Side-chain changes in a minibinder for Aquifex aeolicus ribonuclease 3

The RNase III domain of Aquifex aeolicus ribonuclease 3 poses a mixed chemical problem. A binder has to cover a broad patch of leucines and aromatic rings while accommodating the charged side chains and exposed backbone around it.

Target sequence: LEQLEKKLGYTFKDKSLLEKALTHVSYSKKEHYETLEFLGDALVNFFIVDLLVQYSPNKREGFLSPLKAYLISEEFFNLLAQKLELHKFIRIKRGKINETIIGDVFEALWAAVYIDSG

Starting minibinder, 94 residues: SKKKKVIERIKKEAEEYGEFGVEIYEKARKLVLKARERYLKEAKEKGLDPEEYPLDDEDIEFLIALKALIGLNMVFKFFAYEELIKYVKELRED

Here is the predicted structure of the unmutated complex.
């Protein structure tokens, strides 16, 4: 896990948060990334919306909402996750790691850093 | 223009991160252009007037740069959200 922390540029105070973010429910029914992913999804959406509002403060919501679709994409997050080599760190018991799982883990990591940092 | 200055700064930053930074920028371009095509197709199918929400070529280039900036920050500065917001604010105000 130290290799991943180096790639993230962040060292966890609570390593169990990092482990939880990397764990598929098939590997552990008690400690898995799904709740962190839920929070991470909200954080990503908040981040994108906040940027759009600041970029175009005099634009109406009807204009800004279509712009959000330009900035959010699972395919883009999967490219970013490739740099982190997340497939090597994901704990999964069944099936193959696919783009959905990688994207979910990426969002969960964002939430884990958010919680751990503060 | 302010948009052109922002676009060029972001392109330069991507290049400074090396080959993967450039790859992030070009992927952002590909995905933004793909989203534009989908938007225009859906507008036609729903009878919506695309001119209600005009995005000229400079607007599209700016969205490409912004998506790339988000990706660069997430990969190379990972979760430096507040610094990214300050950066975007400074670019907008200029």
């Amino acid at each position: 896990l130290e290799q991943l922390e180096k790639k993230l540029g962040y060292t966890f105070k609570d390593k169990s948060l990092l482990e939880k973010a990397l764990t598929h429910v098939s590997y552990s029914k008690k400690e898995h990334y799904e709740t962190l992913e839920f929070l991470g999804d909200a954080l990503v959406n908040f981040f994108i919306v906040d940027l759009l509002v600041q970029y175009s403060p005099n634009k109406r919501e009807g204009f800004l909402s279509p712009l959000k679709a330009y900035l959010i994409s699972e395919e883009f997050f999967n490219l970013l996750a490739q740099k982190l080599e997340l497939h090597k760190f994901i704990r999964i018991k069944r099936g193959k790691i696919n783009e959905t799982i990688i994207g979910d883990v990426f969002e969960a990591l964002w939430a884990a850093v958010y919680i751990d940092s503060g | 223009s302010k948009k052109k200055k922002v676009i060029e700064r972001i392109k330069k930053e991507a290049e400074e991160y090396g080959e993967f930074g450039v790859e992030i920028y070009e992927k952002a371009r590909k995905l933004v252009l793909k989203a534009r095509e989908r938007y225009l197709k859906e507008a036609k199918e729903k009878g919506l007037d695309p001119e209600e929400y005009p995005l000229d070529d400079e607007d599209i280039e700016f969205l490409i740069a912004l998506k790339a900036l988000i990706g660069l920050n997430m990969v190379f500065k990972f979760f430096a959200y507040e610094e990214l917001i300050k950066y975007v604010k400074e670019l907008r105000e200029d």

Binder helix 2 lies along the target's Tyr70 and Phe76, helix 3 and the following loop cover the hydrophobic patch, and helix 4 meets the target's Phe47 and Leu51. All structures and shifts in binding described here come from computation, and none is measured.

Lys3Arg, in helix 1, comes out behind the starting design in the prediction. The lysine rests against target Tyr55, whereas arginine only grazes target Pro57. Losing the contact with the ring may explain the setback, and lysine stays.

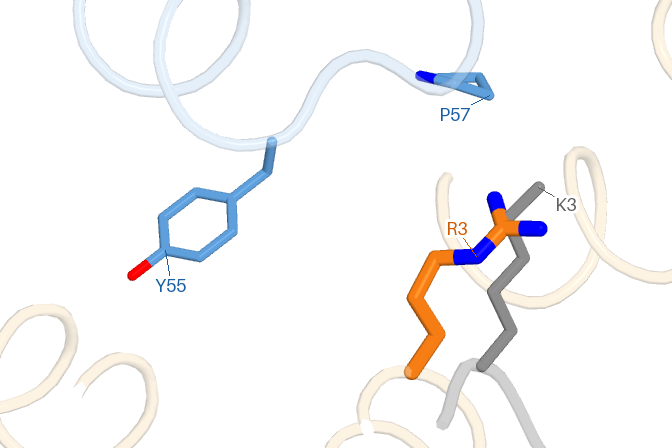
Lys3Arg near target Tyr55 and Pro57, with the old side chain gray, the new one orange and target residues blue. In every panel, a dashed line is a polar contact in that particular model; only those that persist from model to model count as bonds in the text.

Phe20Met, in helix 2, is predicted to be tolerated, with no gain. Both side chains lie against target Lys83, so a flexible nonpolar chain seems to serve as well as a ring. The starting design remains the running best.

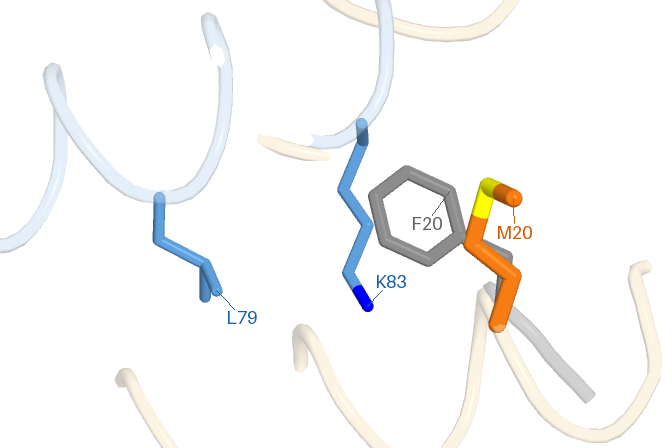
Phe20Met beside target Leu79 and Lys83.

With Val32Tyr, also in helix 2, predicted binding is weaker. Valine sits against target Tyr70, and the variant cannot be placed reliably on the target. A large ring may not fit where the compact valine does, and the change is dropped.

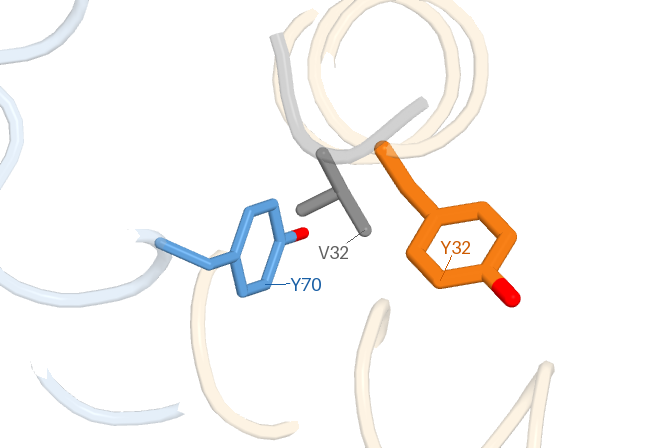
Val32Tyr with target Tyr70.

Predicted affinity increases with Ala35Glu. Alanine at this helix 2 position touches target Tyr70, while glutamate also reaches target Ala69. No salt bridge appears, so length may matter more than charge. Elsewhere, binder Tyr39 and Leu66 gain contacts with target Pro66 and Leu71, respectively. This variant becomes the running best.

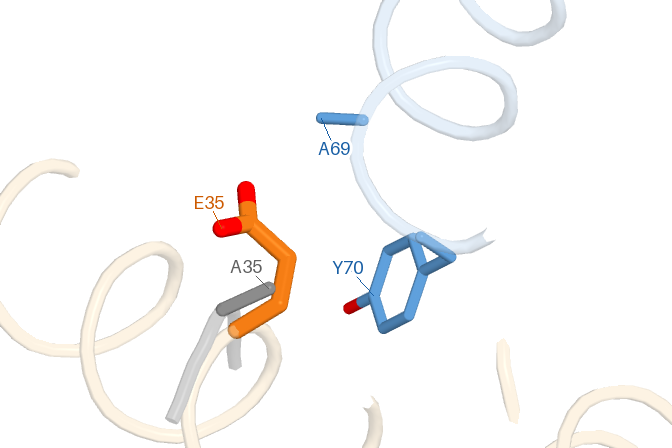
Ala35Glu beside target Ala69 and Tyr70.

Phe79Val, in the loop after helix 3, leaves predicted binding about the same. The ring contacts target Trp110, and the smaller valine contacts target Val113 instead. One hydrophobic contact apparently substitutes for another, and phenylalanine is retained.

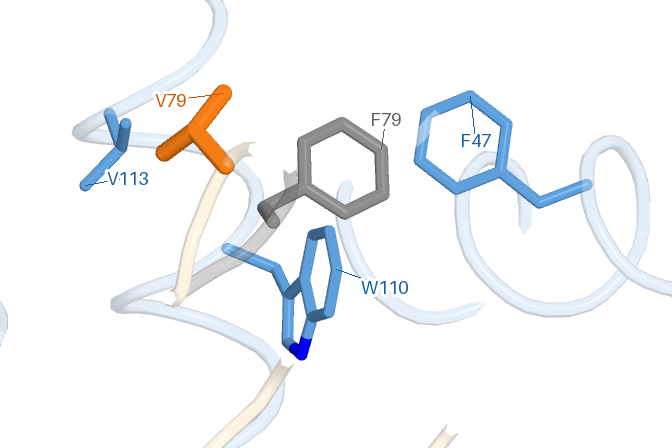
Phe79Val with target Phe47, Trp110 and Val113.

Lys89Leu comes out level with the running best in the prediction and is not kept. Either residue at this helix 4 position only brushes target Gln54, which suggests that it is too peripheral for removing the charge to matter.

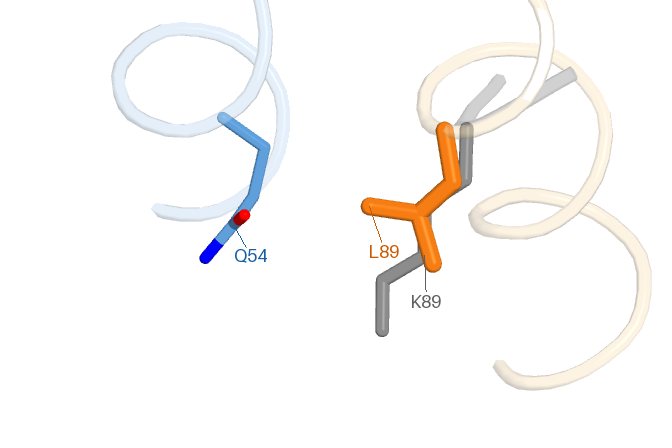
Lys89Leu near target Gln54.

Phe62Gln + Lys77Leu + Leu84Ile has little net effect on predicted affinity. In helix 3, Gln62 replaces ring packing against target Tyr55 with a hydrogen bond. Loop residue 77 goes from having no steady partner to skimming target Leu8, and Ile84 in helix 4 preserves the contacts with target Phe47 and Leu51. Individual effects could be small or could cancel, and none of the changes is carried forward.

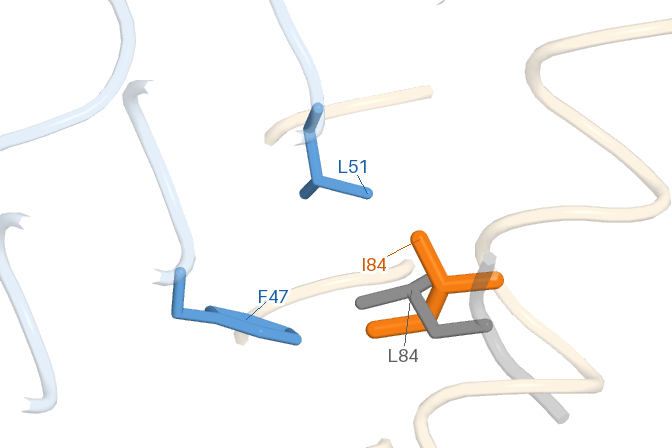
Leu84Ile beside target Phe47 and Leu51.

Ala28Tyr + Pro54Trp + Lys67Arg is predicted to be severely damaging and is discarded. In the running best, Ala28 in helix 2 meets target Phe76, and the loop's Pro54 meets target Phe63. Lys67 in helix 3 hydrogen bonds to the backbone of target Tyr70 and Leu71 and also lies against Phe76. The variant has no dependable bound arrangement. All three replacements are larger, so crowding is plausible, but no single one can be blamed.

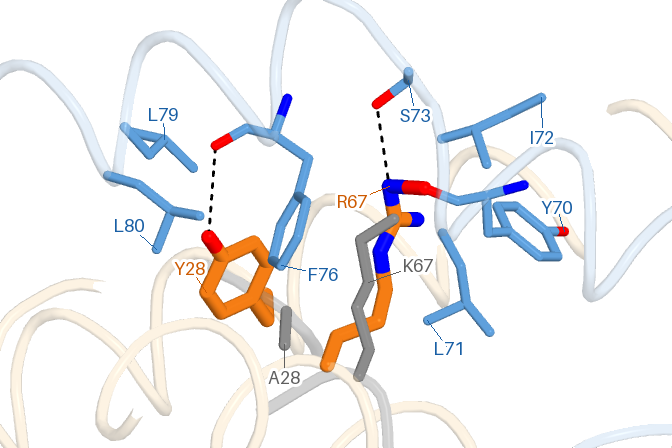
Lys67Arg and Ala28Tyr among target residues including Tyr70, Leu71 and Phe76.

Predicted affinity decreases with Leu55Trp, in the loop before helix 3. Leucine nestles among target Phe63, Leu67 and Tyr70. Tryptophan keeps Leu67 but exchanges the aromatic partners for target Ser56 and Pro57, probably a poorer hydrophobic match. The salt bridge from binder Lys27 to target Glu75 also disappears. Leucine stays.

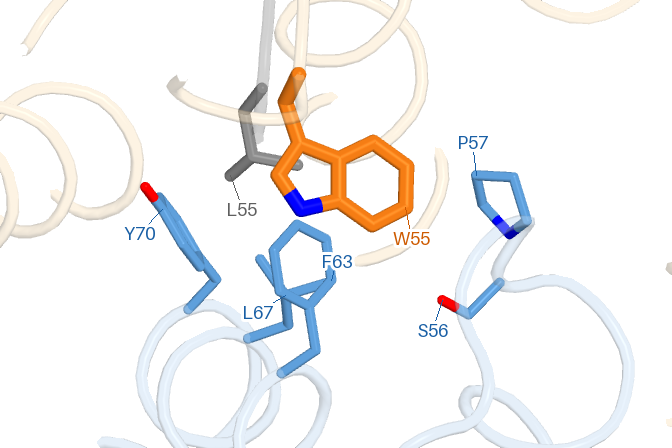
Leu55Trp with target Ser56, Pro57, Phe63, Leu67 and Tyr70.

Phe78Gly, in the loop after helix 3, comes out slightly ahead in the prediction. The ring's contacts with target Leu8, Leu84, Phe106 and Leu109 give way to a hydrogen bond between the backbones of the glycine and Leu8. Glycine's flexibility may let the loop approach closely enough to offset the lost packing. Binder Glu23 also gains a salt bridge to target Lys83. Gly78 joins Glu35 in the running best.

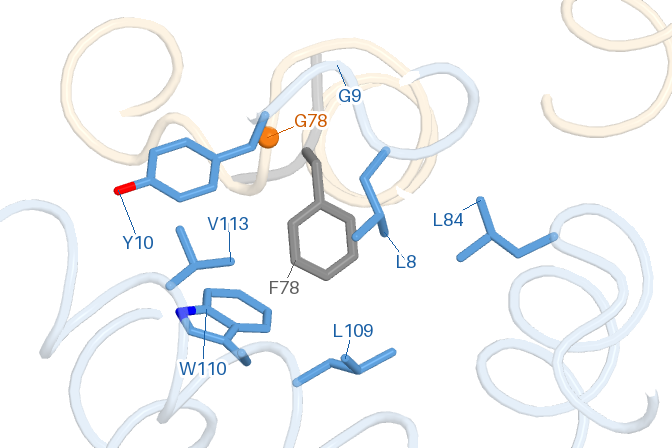
Phe78Gly with target residues including Leu8, Leu84 and Leu109.

With Arg36His, in helix 2, predicted binding is essentially unchanged. Histidine keeps arginine's contact with target Tyr70 and adds a hydrogen bond to it. Binder Lys3, however, loses its hold on target Tyr55, which may cancel any benefit. The running best keeps arginine.

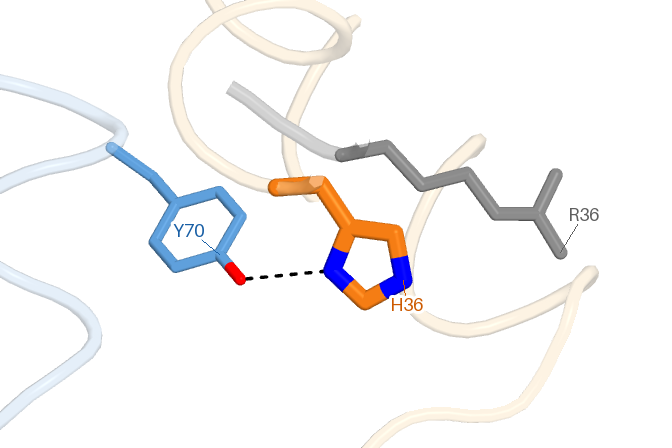
Arg36His beside target Tyr70.

Arg36His + Tyr39Phe + Ile85Lys is predicted to be tolerated but no better, and is set aside. Binder His36 again hydrogen bonds to target Tyr70. Phe39 in helix 2 reaches target Pro66, where the tyrosine has no steady contact, and position 85 in helix 4 switches from target Leu51 to Gln54. Losses elsewhere, including the salt bridge from binder Lys34 to target Glu75, may balance the gains.

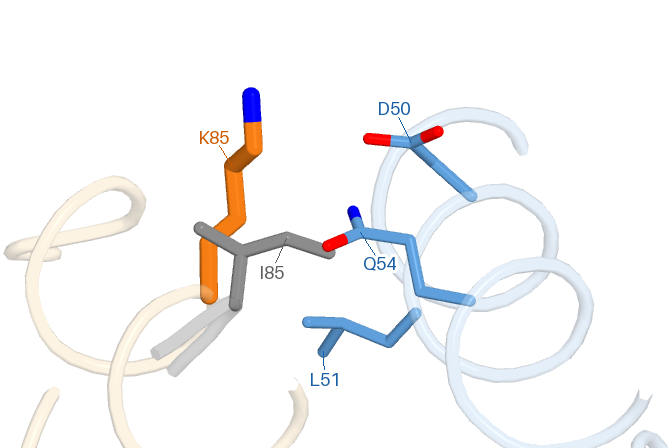
Ile85Lys near target Asp50, Leu51 and Gln54.

Phe62Gln + Lys67Leu + Gly78Tyr falls far behind in the prediction and is rejected. No trustworthy placement emerges, so the new contacts are unknown. Leucine cannot make the lysine's hydrogen bonds to target Ser73 and the nearby backbone, and tyrosine may disturb the loop's bond to target Leu8. Glutamine removes the ring that meets target Tyr55, but is tolerated in an earlier combination. Suspicion therefore falls on the other two changes, without separating them.

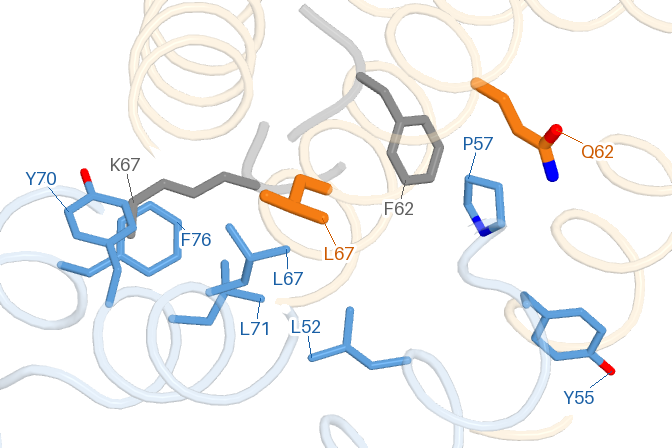
Lys67Leu and Phe62Gln with target residues including Tyr55, Tyr70, Leu71 and Phe76.

Predicted affinity holds steady with Lys27Arg, in helix 2. Lysine lies along target Glu75, Phe76 and Leu79 and forms a salt bridge with Glu75, while arginine retains only Leu79. That bridge may be dispensable, or new packing elsewhere, such as binder Val75 against target Lys83, may compensate. The change is not adopted.

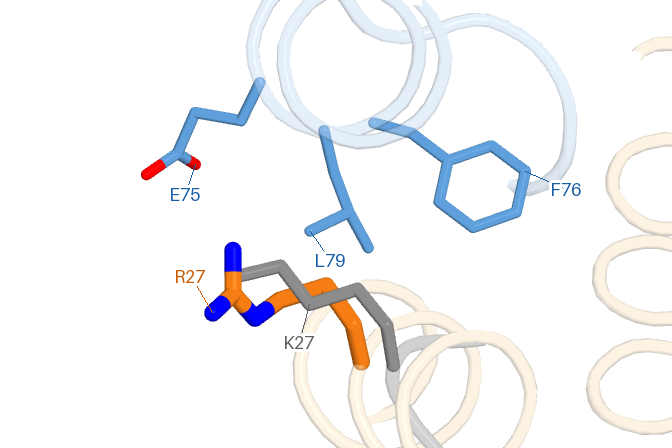
Lys27Arg beside target Glu75, Phe76 and Leu79.

Leu66Ser, in helix 3, makes no appreciable difference to predicted binding. The small polar serine touches target Leu71 just as leucine does, suggesting that this position does not need hydrophobic bulk. The running best keeps leucine.

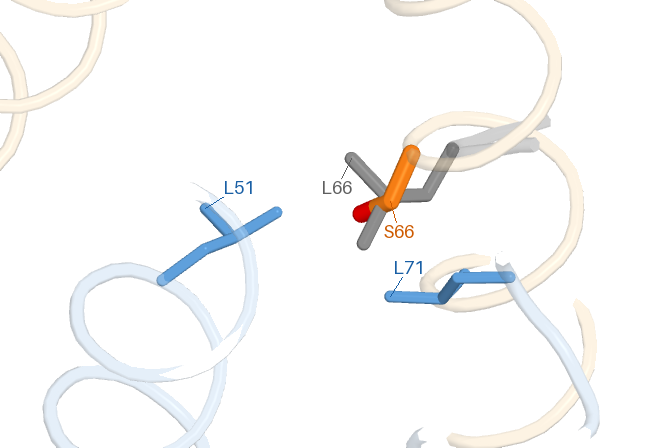
Leu66Ser near target Leu51 and Leu71.

Phe20Asp + Tyr39Phe + Ile85Lys is predicted to be advantageous, and all three changes are kept. Aspartate maintains the ring's contact with target Lys83 and adds a salt bridge to it. Binder position 39, previously without a steady partner, just grazes target Tyr70, while Lys85 gives up target Leu51 and finds no lasting replacement. The new charge pair is the likeliest explanation, since the other two changes bring no gain alongside Arg36His, but Phe20Asp is never tested alone.

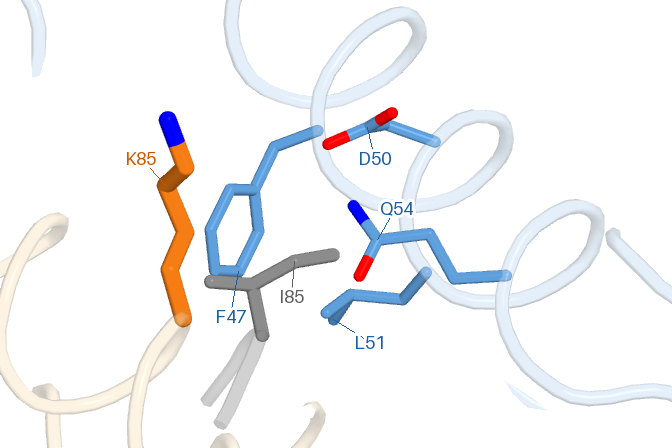
Ile85Lys with target Phe47, Asp50, Leu51 and Gln54.

The best design overall carries Phe20Asp + Ala35Glu + Tyr39Phe + Phe78Gly + Ile85Lys. It comes out far ahead of the start in the prediction, with moderate confidence in its modelled interface.

Final sequence: SKKKKVIERIKKEAEEYGEDGVEIYEKARKLVLKERERFLKEAKEKGLDPEEYPLDDEDIEFLIALKALIGLNMVFKGFAYEELKKYVKELRED

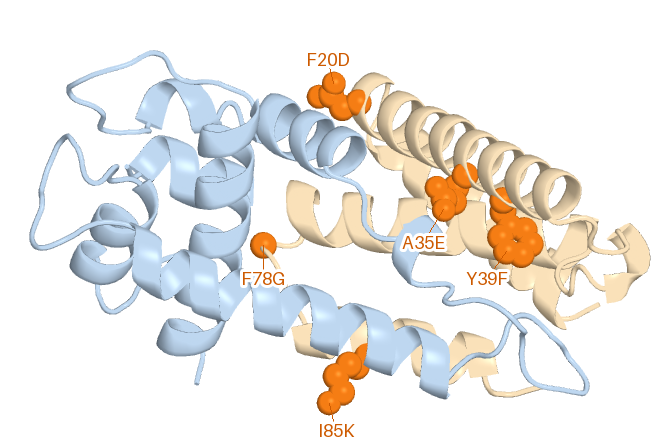
The final complex, with the target pale blue, the binder pale orange and side chains that differ from the start as orange spheres.

The predictions favor a hydrophobic center with well-placed polar partners around it. Binder Ile24, Ile70, Met74 and Val75, none of them varied, cover target Leu51, Phe76, Leu80 and their neighbors. With glycine at binder position 78, Phe79 takes up the patch around target Leu8, Leu84 and Phe106. Binder Lys67 supplies hydrogen bonds to the target backbone and seems worth preserving, although it is replaced only in combinations. Toward the edges, the models favor glutamate at binder position 35, reaching target Ala69, and probably acidic residues at 20 and 23, facing target Lys83. Binder positions 27, 36, 66 and 89 accept the substitutions tried.

What the predictions mostly disfavor is extra bulk. Valine at binder position 32 and leucine at 55 suit the surface around target Tyr70 better than large aromatic rings, and lysine at position 3 fares better than arginine.